The target is a bacterial protein of the PF13274 family.

Target sequence: MYRVLDVCRFVINYSNEKDYGVSNLKLQKLLYFIQVYFLVKGKKPCFIEKIEAWDFGPVVPVAYHEFKQYGSTDIPPVNKFRYVDEEATWDSIVHEYDDNHIDDDDKKLIKLVVDKLSGYSATDLVKITHLQAPWKNAYVPYKNNDITIEAMRSYFNEE

Starting binder sequence: SEDAEVEAAREMPGDGTAEAARNPAYRRVLRKLRRRMRPRTPSYRRLRRKRRRVLRLLFYDDDR

Predicted complex (target, then binder):
Amino acid sequence: MYRVLDVCRFVINYSNEKDYGVSNLKLQKLLYFIQVYFLVKGKKPCFIEKIEAWDFGPVVPVAYHEFKQYGSTDIPPVNKFRYVDEEATWDSIVHEYDDNHIDDDDKKLIKLVVDKLSGYSATDLVKITHLQAPWKNAYVPYKNNDITIEAMRSYFNEE
Amino acid sequence: SEDAEVEAAREMPGDGTAEAARNPAYRRVLRKLRRRMRPRTPSYRRLRRKRRRVLRLLFYDDDR
Repeated sequence: MYRVLDVCRFVINYSNEKDYGVSNLKLQKLLYFIQVYFLVKGKKPCFIEKIEAWDFGPVVPVAYHEFKQYGSTDIPPVNKFRYVDEEATWDSIVHEYDDNHIDDDDKKLIKLVVDKLSGYSATDLVKITHLQAPWKNAYVPYKNNDITIEAMRSYFNEE
Repeated sequence: SEDAEVEAAREMPGDGTAEAARNPAYRRVLRKLRRRMRPRTPSYRRLRRKRRRVLRLLFYDDDR
């Protein structure tokens, strides 16, 4: 299992490489279907963070807040990123993006989902999730209820 | 575009909170989205076909 922000950076950079374009809204839907795809293929979840049922479909809150600065625009490539080192330093540590920690077979699965779904608008994907039980059964306005692994496995293995 | 309209609604303060529920513009976008999902409409039938196509596309194991 990976941290969702590492998966996000991979998806964003791959989407930019392919000239697909990816907004924050679309990224959240892609992350949802990536997680679903991993669960259906009998693998562990792709990322460890929970998915929540929001007004506009499934969302991973950590990823949403990381990229909300771009509003409705496509997210640019991630070449460098910052995080706060727990060591007591005065400067933030700048990290160059790499994907060495994502297994090559898992990269192929992520790319497959991105390739197959990038032609759908973010809003199309939102509407589709609204018709599917995992979001529908979890969604209560303002509650941000968890869309469980079991709910996703149950619905998408049956389909 | 519809995506830009939905994205703009998500950028409004309150991101699904009680404050967002009181924002008329946010609620209008939500209602527009849900209106296209009403059963027995051409929009709903197209959406159901898109859903089926997405599922086939992701989990299609026929290599024809």

Every structure and outcome here is a computational prediction, untested by experiment.

What does F59M do in the binder's fourth helix? The model sees little difference, so the starting design remains the running best. Phe59 rests against the target's Tyr37 and Val40, while methionine keeps Val40 and trades Tyr37 for Phe156. The binder's Leu58 picks up the Tyr37 contact and loses target Leu117, suggesting that this hydrophobic patch can be covered in more than one way.

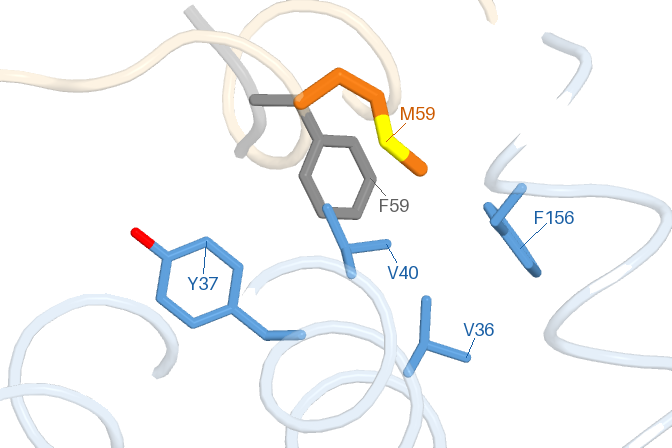
F59M beside target Val36, Tyr37, Val40 and Phe156, with the old side chain in gray, the new one in orange and the target's residues in blue. Only one of the repeated predictions is pictured each time, with dashes for its possible hydrogen bonds; the text goes by what most predictions agree on, which may be fewer bonds.

How does T17I fare in the loop after the binder's first helix? It is expected to hurt and is dropped. Thr17 only grazes the target's Tyr142, yet with isoleucine the model cannot place the binder reliably. So faint a contact does not explain the loss, though the loop may depend on threonine's hydroxyl for its shape.

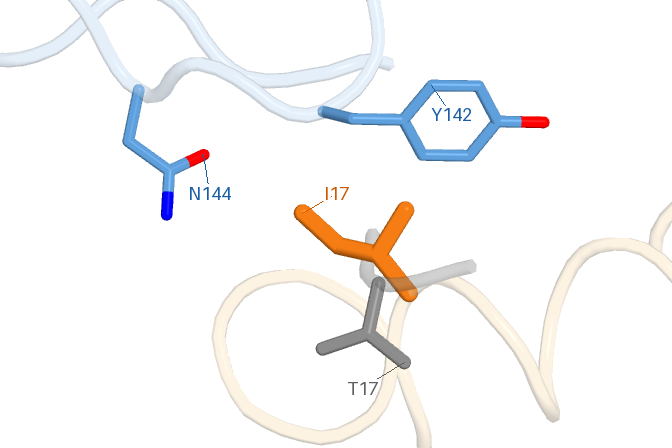
T17I with target Tyr142 and Asn144.

What happens when R10F puts an aromatic ring on the first helix? The design is far more likely to bind, by the model, and becomes the running best. Arg10 lies against the target's Leu25, Phe56 and Tyr64, with a hydrogen bond from its backbone to Tyr64. Phenylalanine keeps all of these and also reaches target Asn24, Gln28 and Val59. The ring probably fills this largely hydrophobic pocket better than a flexible, charged side chain. Nearby, binder Glu11 gains a hydrogen bond to target Asn24, and binder Asp15 meets target Trp54.

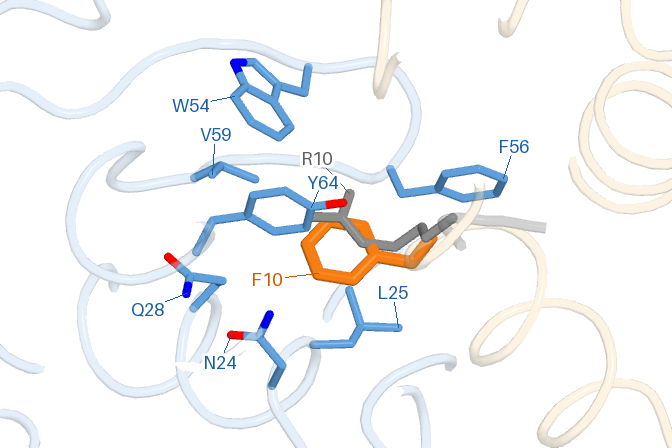
R10F among target Asn24, Leu25, Gln28, Trp54, Phe56, Val59 and Tyr64.

Does L47T matter in the fourth helix? The calculation favors it, and it joins Phe10 in the running best. Threonine touches the same target residues as leucine: Lys127, Ile128 and Leu131. The differences lie around it. Binder Ser43 gains a hydrogen bond to target Lys127, and binder Lys50 settles against target Tyr120 and Ile128, while the binder's Met37 and Val54 lose target His130 and Ile128, respectively. A shorter side chain may let the helix seat more comfortably.

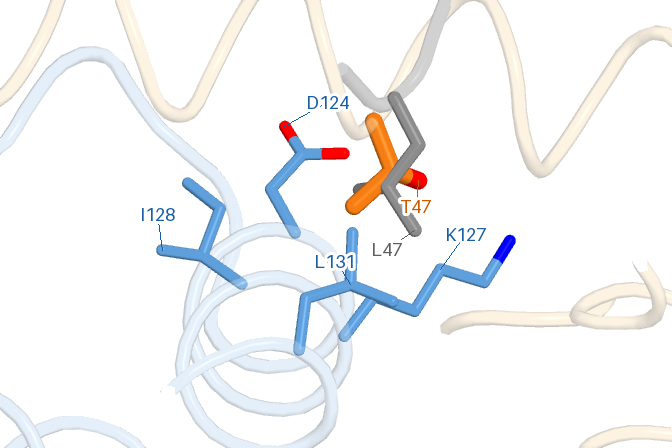
L47T facing target Asp124, Lys127, Ile128 and Leu131.

What comes of D63N, which removes a charge near the binder's C terminus? The prediction hardly moves, and Asp63 stays. Neither side chain holds a lasting contact with the target. The neighboring binder residue Asp62 gains a hydrogen bond to target Tyr37, without evident benefit.

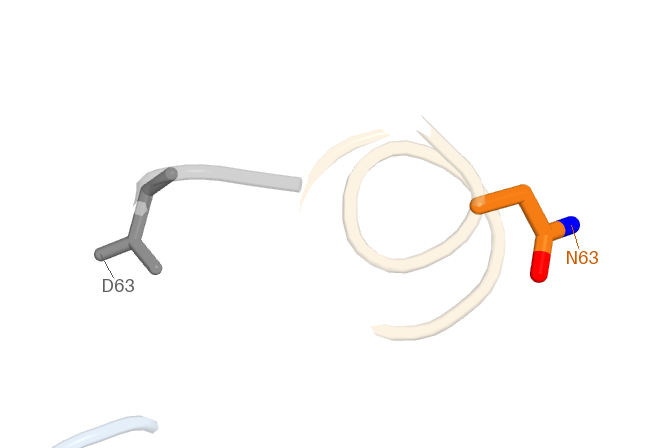
D63N, with the old binder laid onto the new pose and no target residue close enough to draw.

And M12V, just past the first helix? This substitution is predicted to be tolerated, but brings no gain and is not kept. Methionine and valine both merely brush the target's Tyr64. Binder Glu11 shifts its hydrogen bonding from target Asn24 to Ser72, apparently an even exchange.

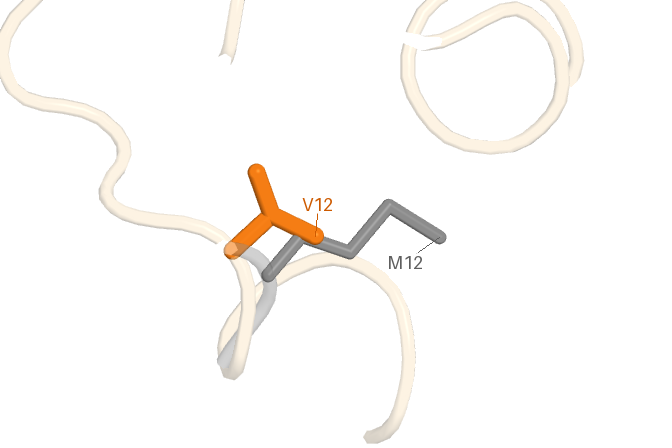
M12V, with no target residue near enough to be shown.

What if F59Y adds a hydroxyl to the ring at binder position 59? It is predicted to be severely damaging, and Phe59 remains. In the running best, that ring nestles against the target's Tyr37, Val40 and Lys41. With tyrosine, the model finds no dependable arrangement of the complex, so there are no new contacts to inspect. Since methionine is tolerated here in the starting design, a plausible reading is that the site accepts nonpolar side chains but lacks room or a partner for the hydroxyl.

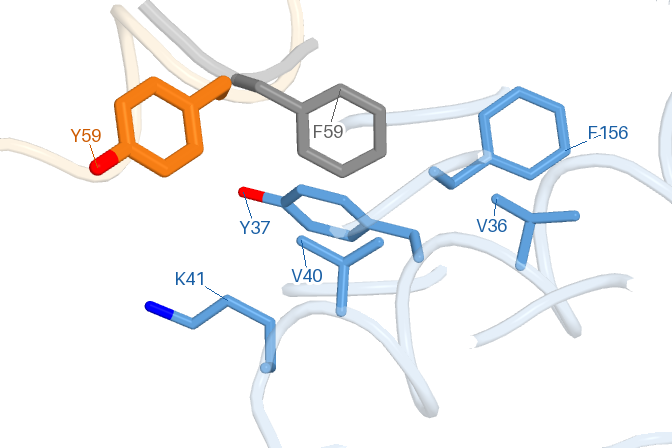
F59Y with target Val36, Tyr37, Val40, Lys41 and Phe156.

How does the fourth helix respond to R51N? By the model, the design is about as likely to bind as before, so Arg51 is retained. Arginine stretches along the target's Ile128, Leu131 and Gln132 and hydrogen bonds to the Leu131 backbone. The shorter asparagine keeps Ile128 and bonds to Gln132 instead. Further along the helix, binder Leu55, Leu58 and Phe59 gain target Glu159, Phe33 and Phe156, respectively, while some packing against target Lys116 and Tyr37 is lost. These shifts seem to cancel.

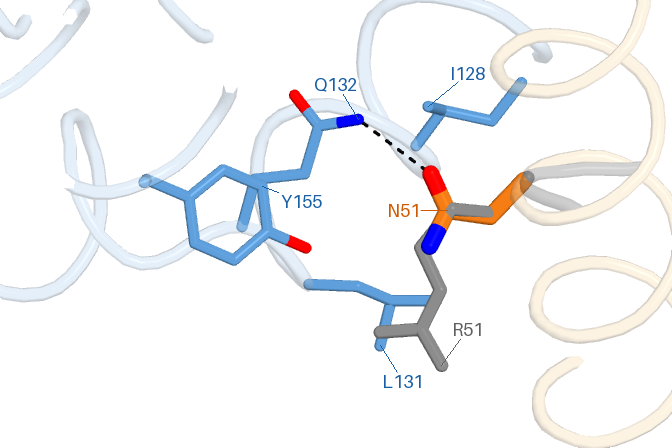
R51N near target Ile128, Leu131, Gln132 and Tyr155.

What is the effect of V6L, a larger side chain on the first helix? The calculation has no clear preference, and Val6 stays. Valine touches the target's Phe56, and leucine extends to Thr123 and Val126 as well. Binder Leu33 and Val54 also gain contacts, but binder Asp3 loses its hydrogen bond to target Ser121. Touching more of the target does not necessarily improve a design.

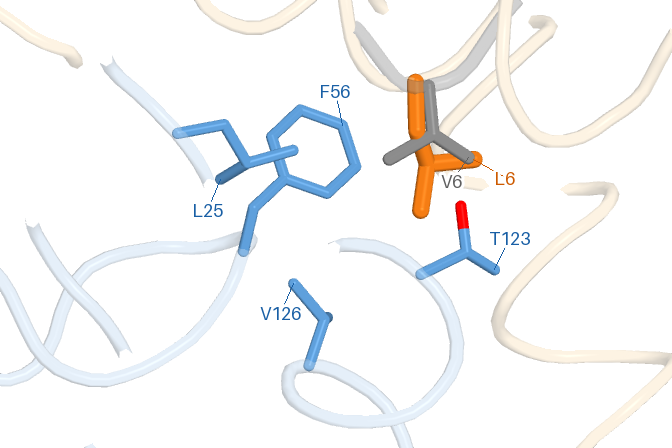
V6L among target Leu25, Phe56, Thr123 and Val126.

What follows when F10E places an acid at binder position 10? The calculation disfavors it, so the running best keeps Phe10. Glutamate holds on to the target's Leu25 and Tyr64 but gives up Asn24, Gln28, Phe56 and Val59, and binder Glu11 loses its hydrogen bond to Asn24. New contacts from binder Arg34 and Tyr60 do not make up the difference. Both charged residues tried here fare worse than phenylalanine, which points to a pocket that prefers nonpolar bulk.

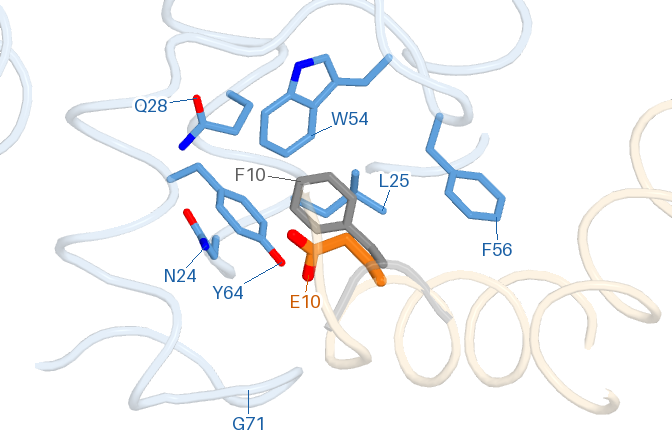
F10E with target Asn24, Leu25, Gln28, Phe56 and Tyr64.

How about E11L, at the end of the first helix? It is expected neither to help nor to hurt, and is set aside. Glu11 hydrogen bonds to the target's Asn24 and touches Gly71. Leucine's side chain cannot make that bond, but it keeps Gly71 and leans on target Lys68, which may compensate.

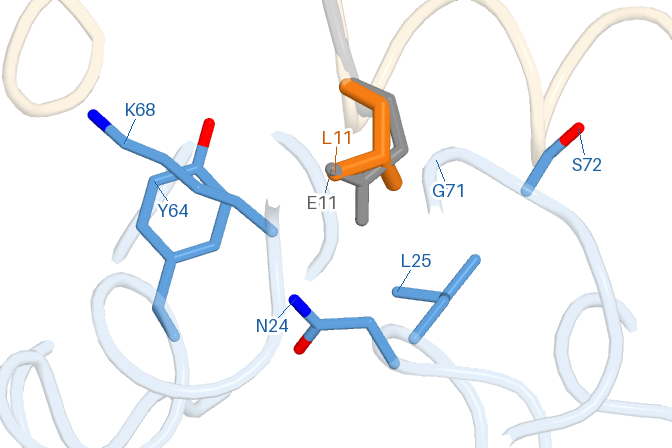
E11L beside target Asn24, Lys68, Gly71 and Ser72.

What does D15V do in the loop between the first two helices? It is predicted to be advantageous and is carried forward with Phe10 and Thr47. In the running best before this trial, Asp15 touches the target's His65, whereas valine lies against Trp54 and Tyr64. Those aromatic rings probably suit a small hydrophobic group better than a carboxylate, which is costly to shield from water. The backbone of binder Gly16 also gains a hydrogen bond to target Asn144, and binder Leu55 reaches target Glu159.

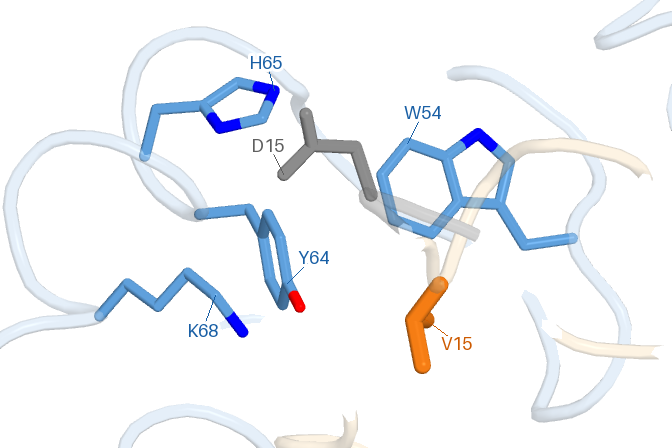
D15V with target Trp54, Tyr64, His65 and Lys68.

With Val15 in place, how does E11N compare? The model rates it about level with the running best, which keeps Glu11. That glutamate now has a salt bridge and a backbone hydrogen bond to the target's Lys68, alongside its contacts with Asn24 and Gly71. Asparagine retains only Gly71, adding a hydrogen bond to its backbone. The salt bridge therefore appears dispensable.

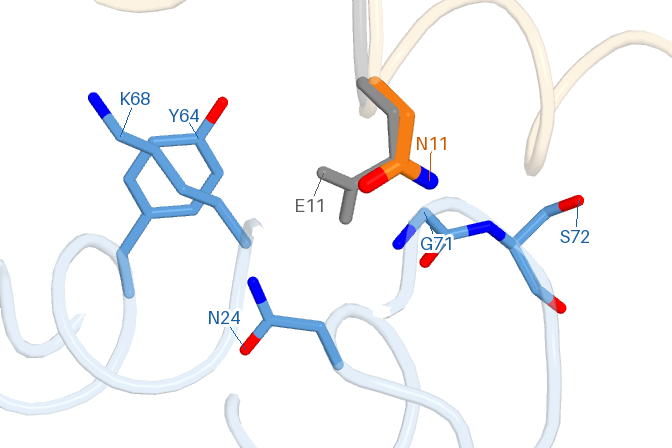
E11N near target Asn24, Tyr64, Lys68, Gly71 and Ser72.

What does L33F bring to the third helix? Predicted binding is essentially unchanged, and Leu33 stays. Leucine contacts the target's Phe56 and Lys127, and phenylalanine adds Val126 and His130. However, the binder's Phe10 and Val29 both lose touch with Phe56, so the larger ring may gain its contacts at their expense.

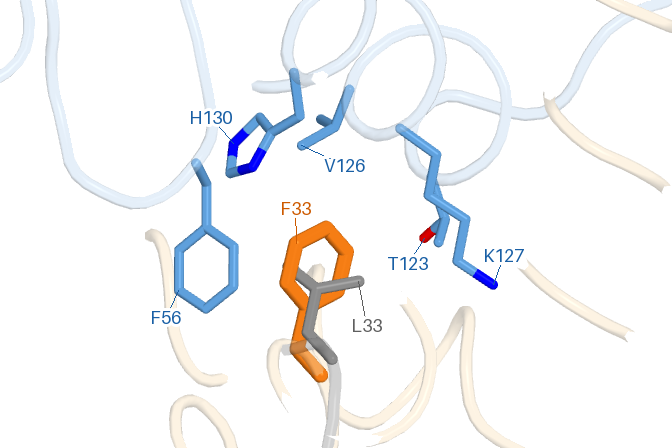
L33F among target Phe56, Thr123, Val126, Lys127 and His130.

What if E11A trims binder position 11 to a methyl group? The substitution is predicted to be tolerated, with no advantage to carry forward. Alanine sits against the target's Gly71 and Ser72, without glutamate's bonds to Asn24 and Lys68. The backbone hydrogen bond from binder Phe10 to target Tyr64 also disappears. With leucine, asparagine and alanine each matching glutamate, this position seems to ask little of its side chain.

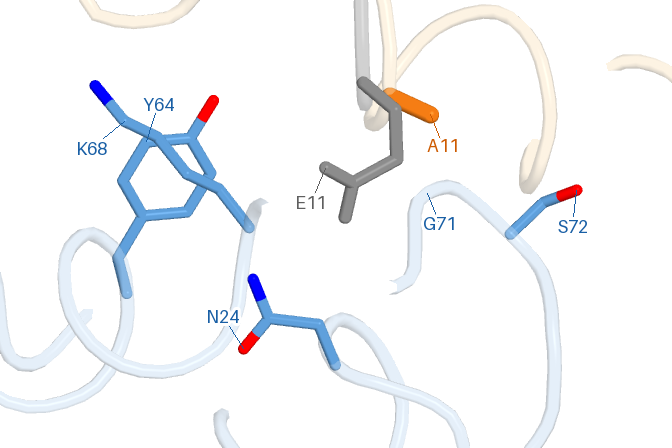
E11A with target Asn24, Tyr64, Lys68, Gly71 and Ser72.

How does T47V, exchanging a hydroxyl for a methyl, affect the fourth helix? It is neither favored nor disfavored by the calculation, and Thr47 remains. Valine keeps the contacts with target Lys127, Ile128 and Leu131, although binder Ser43 loses its hydrogen bond to Lys127. This suggests that threonine's advantage over leucine comes from the compact, branched shape it shares with valine, more than from its hydroxyl or the Ser43 bond.

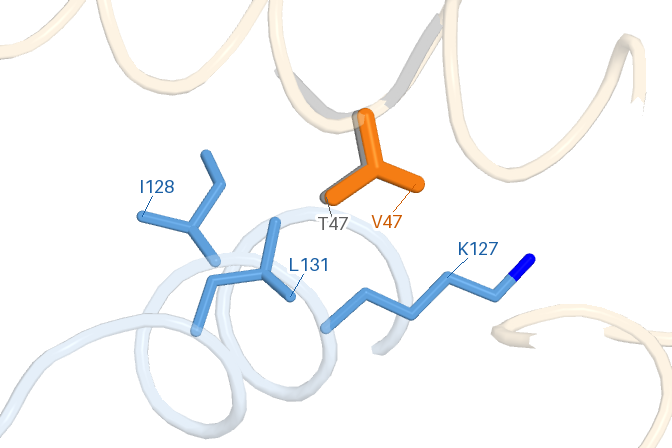
T47V facing target Lys127, Ile128 and Leu131.

What happens with D3T, near the start of the first helix? It is expected to make little difference and is not adopted. Asp3 hydrogen bonds to the target's Ser121 and Thr123, which threonine only skims. Binder Arg51 also loses its bond to the backbone of target Leu131. These bonds may be worth little overall, perhaps because water can satisfy the same groups.

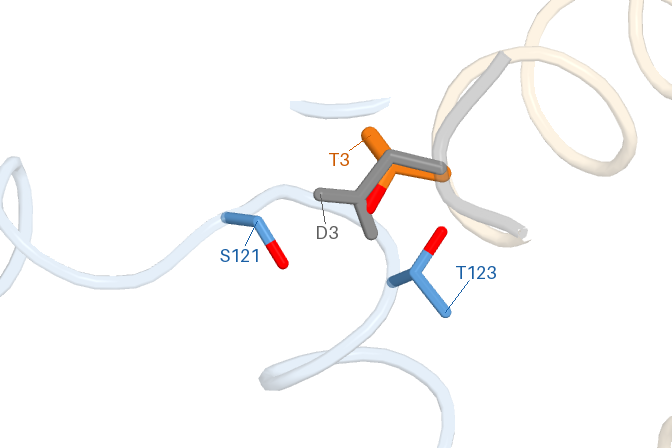
D3T beside target Ser121 and Thr123.

The best design overall carries R10F, D15V and L47T. By the model, it is far more likely to bind than the starting design, and its interface is predicted with confidence.

Final binder sequence: SEDAEVEAAFEMPGVGTAEAARNPAYRRVLRKLRRRMRPRTPSYRRTRRKRRRVLRLLFYDDDR

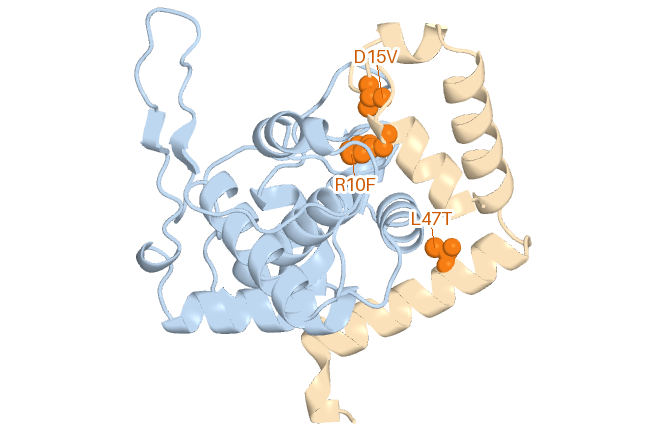
The whole final complex, with the target in pale blue, the binder in pale orange and the substituted side chains Phe10, Val15 and Thr47 as orange spheres.

Against this target, the predictions favor uncharged side chains of the right size at a few binder positions. Position 10 does best with phenylalanine, in the pocket lined by target Leu25, Phe56, Val59 and Tyr64. Position 15 benefits from a small hydrophobic residue against target Trp54 and Tyr64. Position 47 suits a compact threonine or valine beside target Lys127, Ile128 and Leu131, and position 59 accepts phenylalanine or methionine near target Val40.

Around these, the modelled interface surrounds target Phe56 with binder Val6, Tyr26, Val29, Leu30 and Leu33, where extra bulk at 6 or 33 adds no clear benefit. Binder positions 3, 11, 12, 51 and 63 tolerate the substitutions tried, even when a hydrogen bond or salt bridge is lost. The predictions argue against a charged residue at 10, isoleucine in place of the loop's Thr17 and, strongly, tyrosine at 59.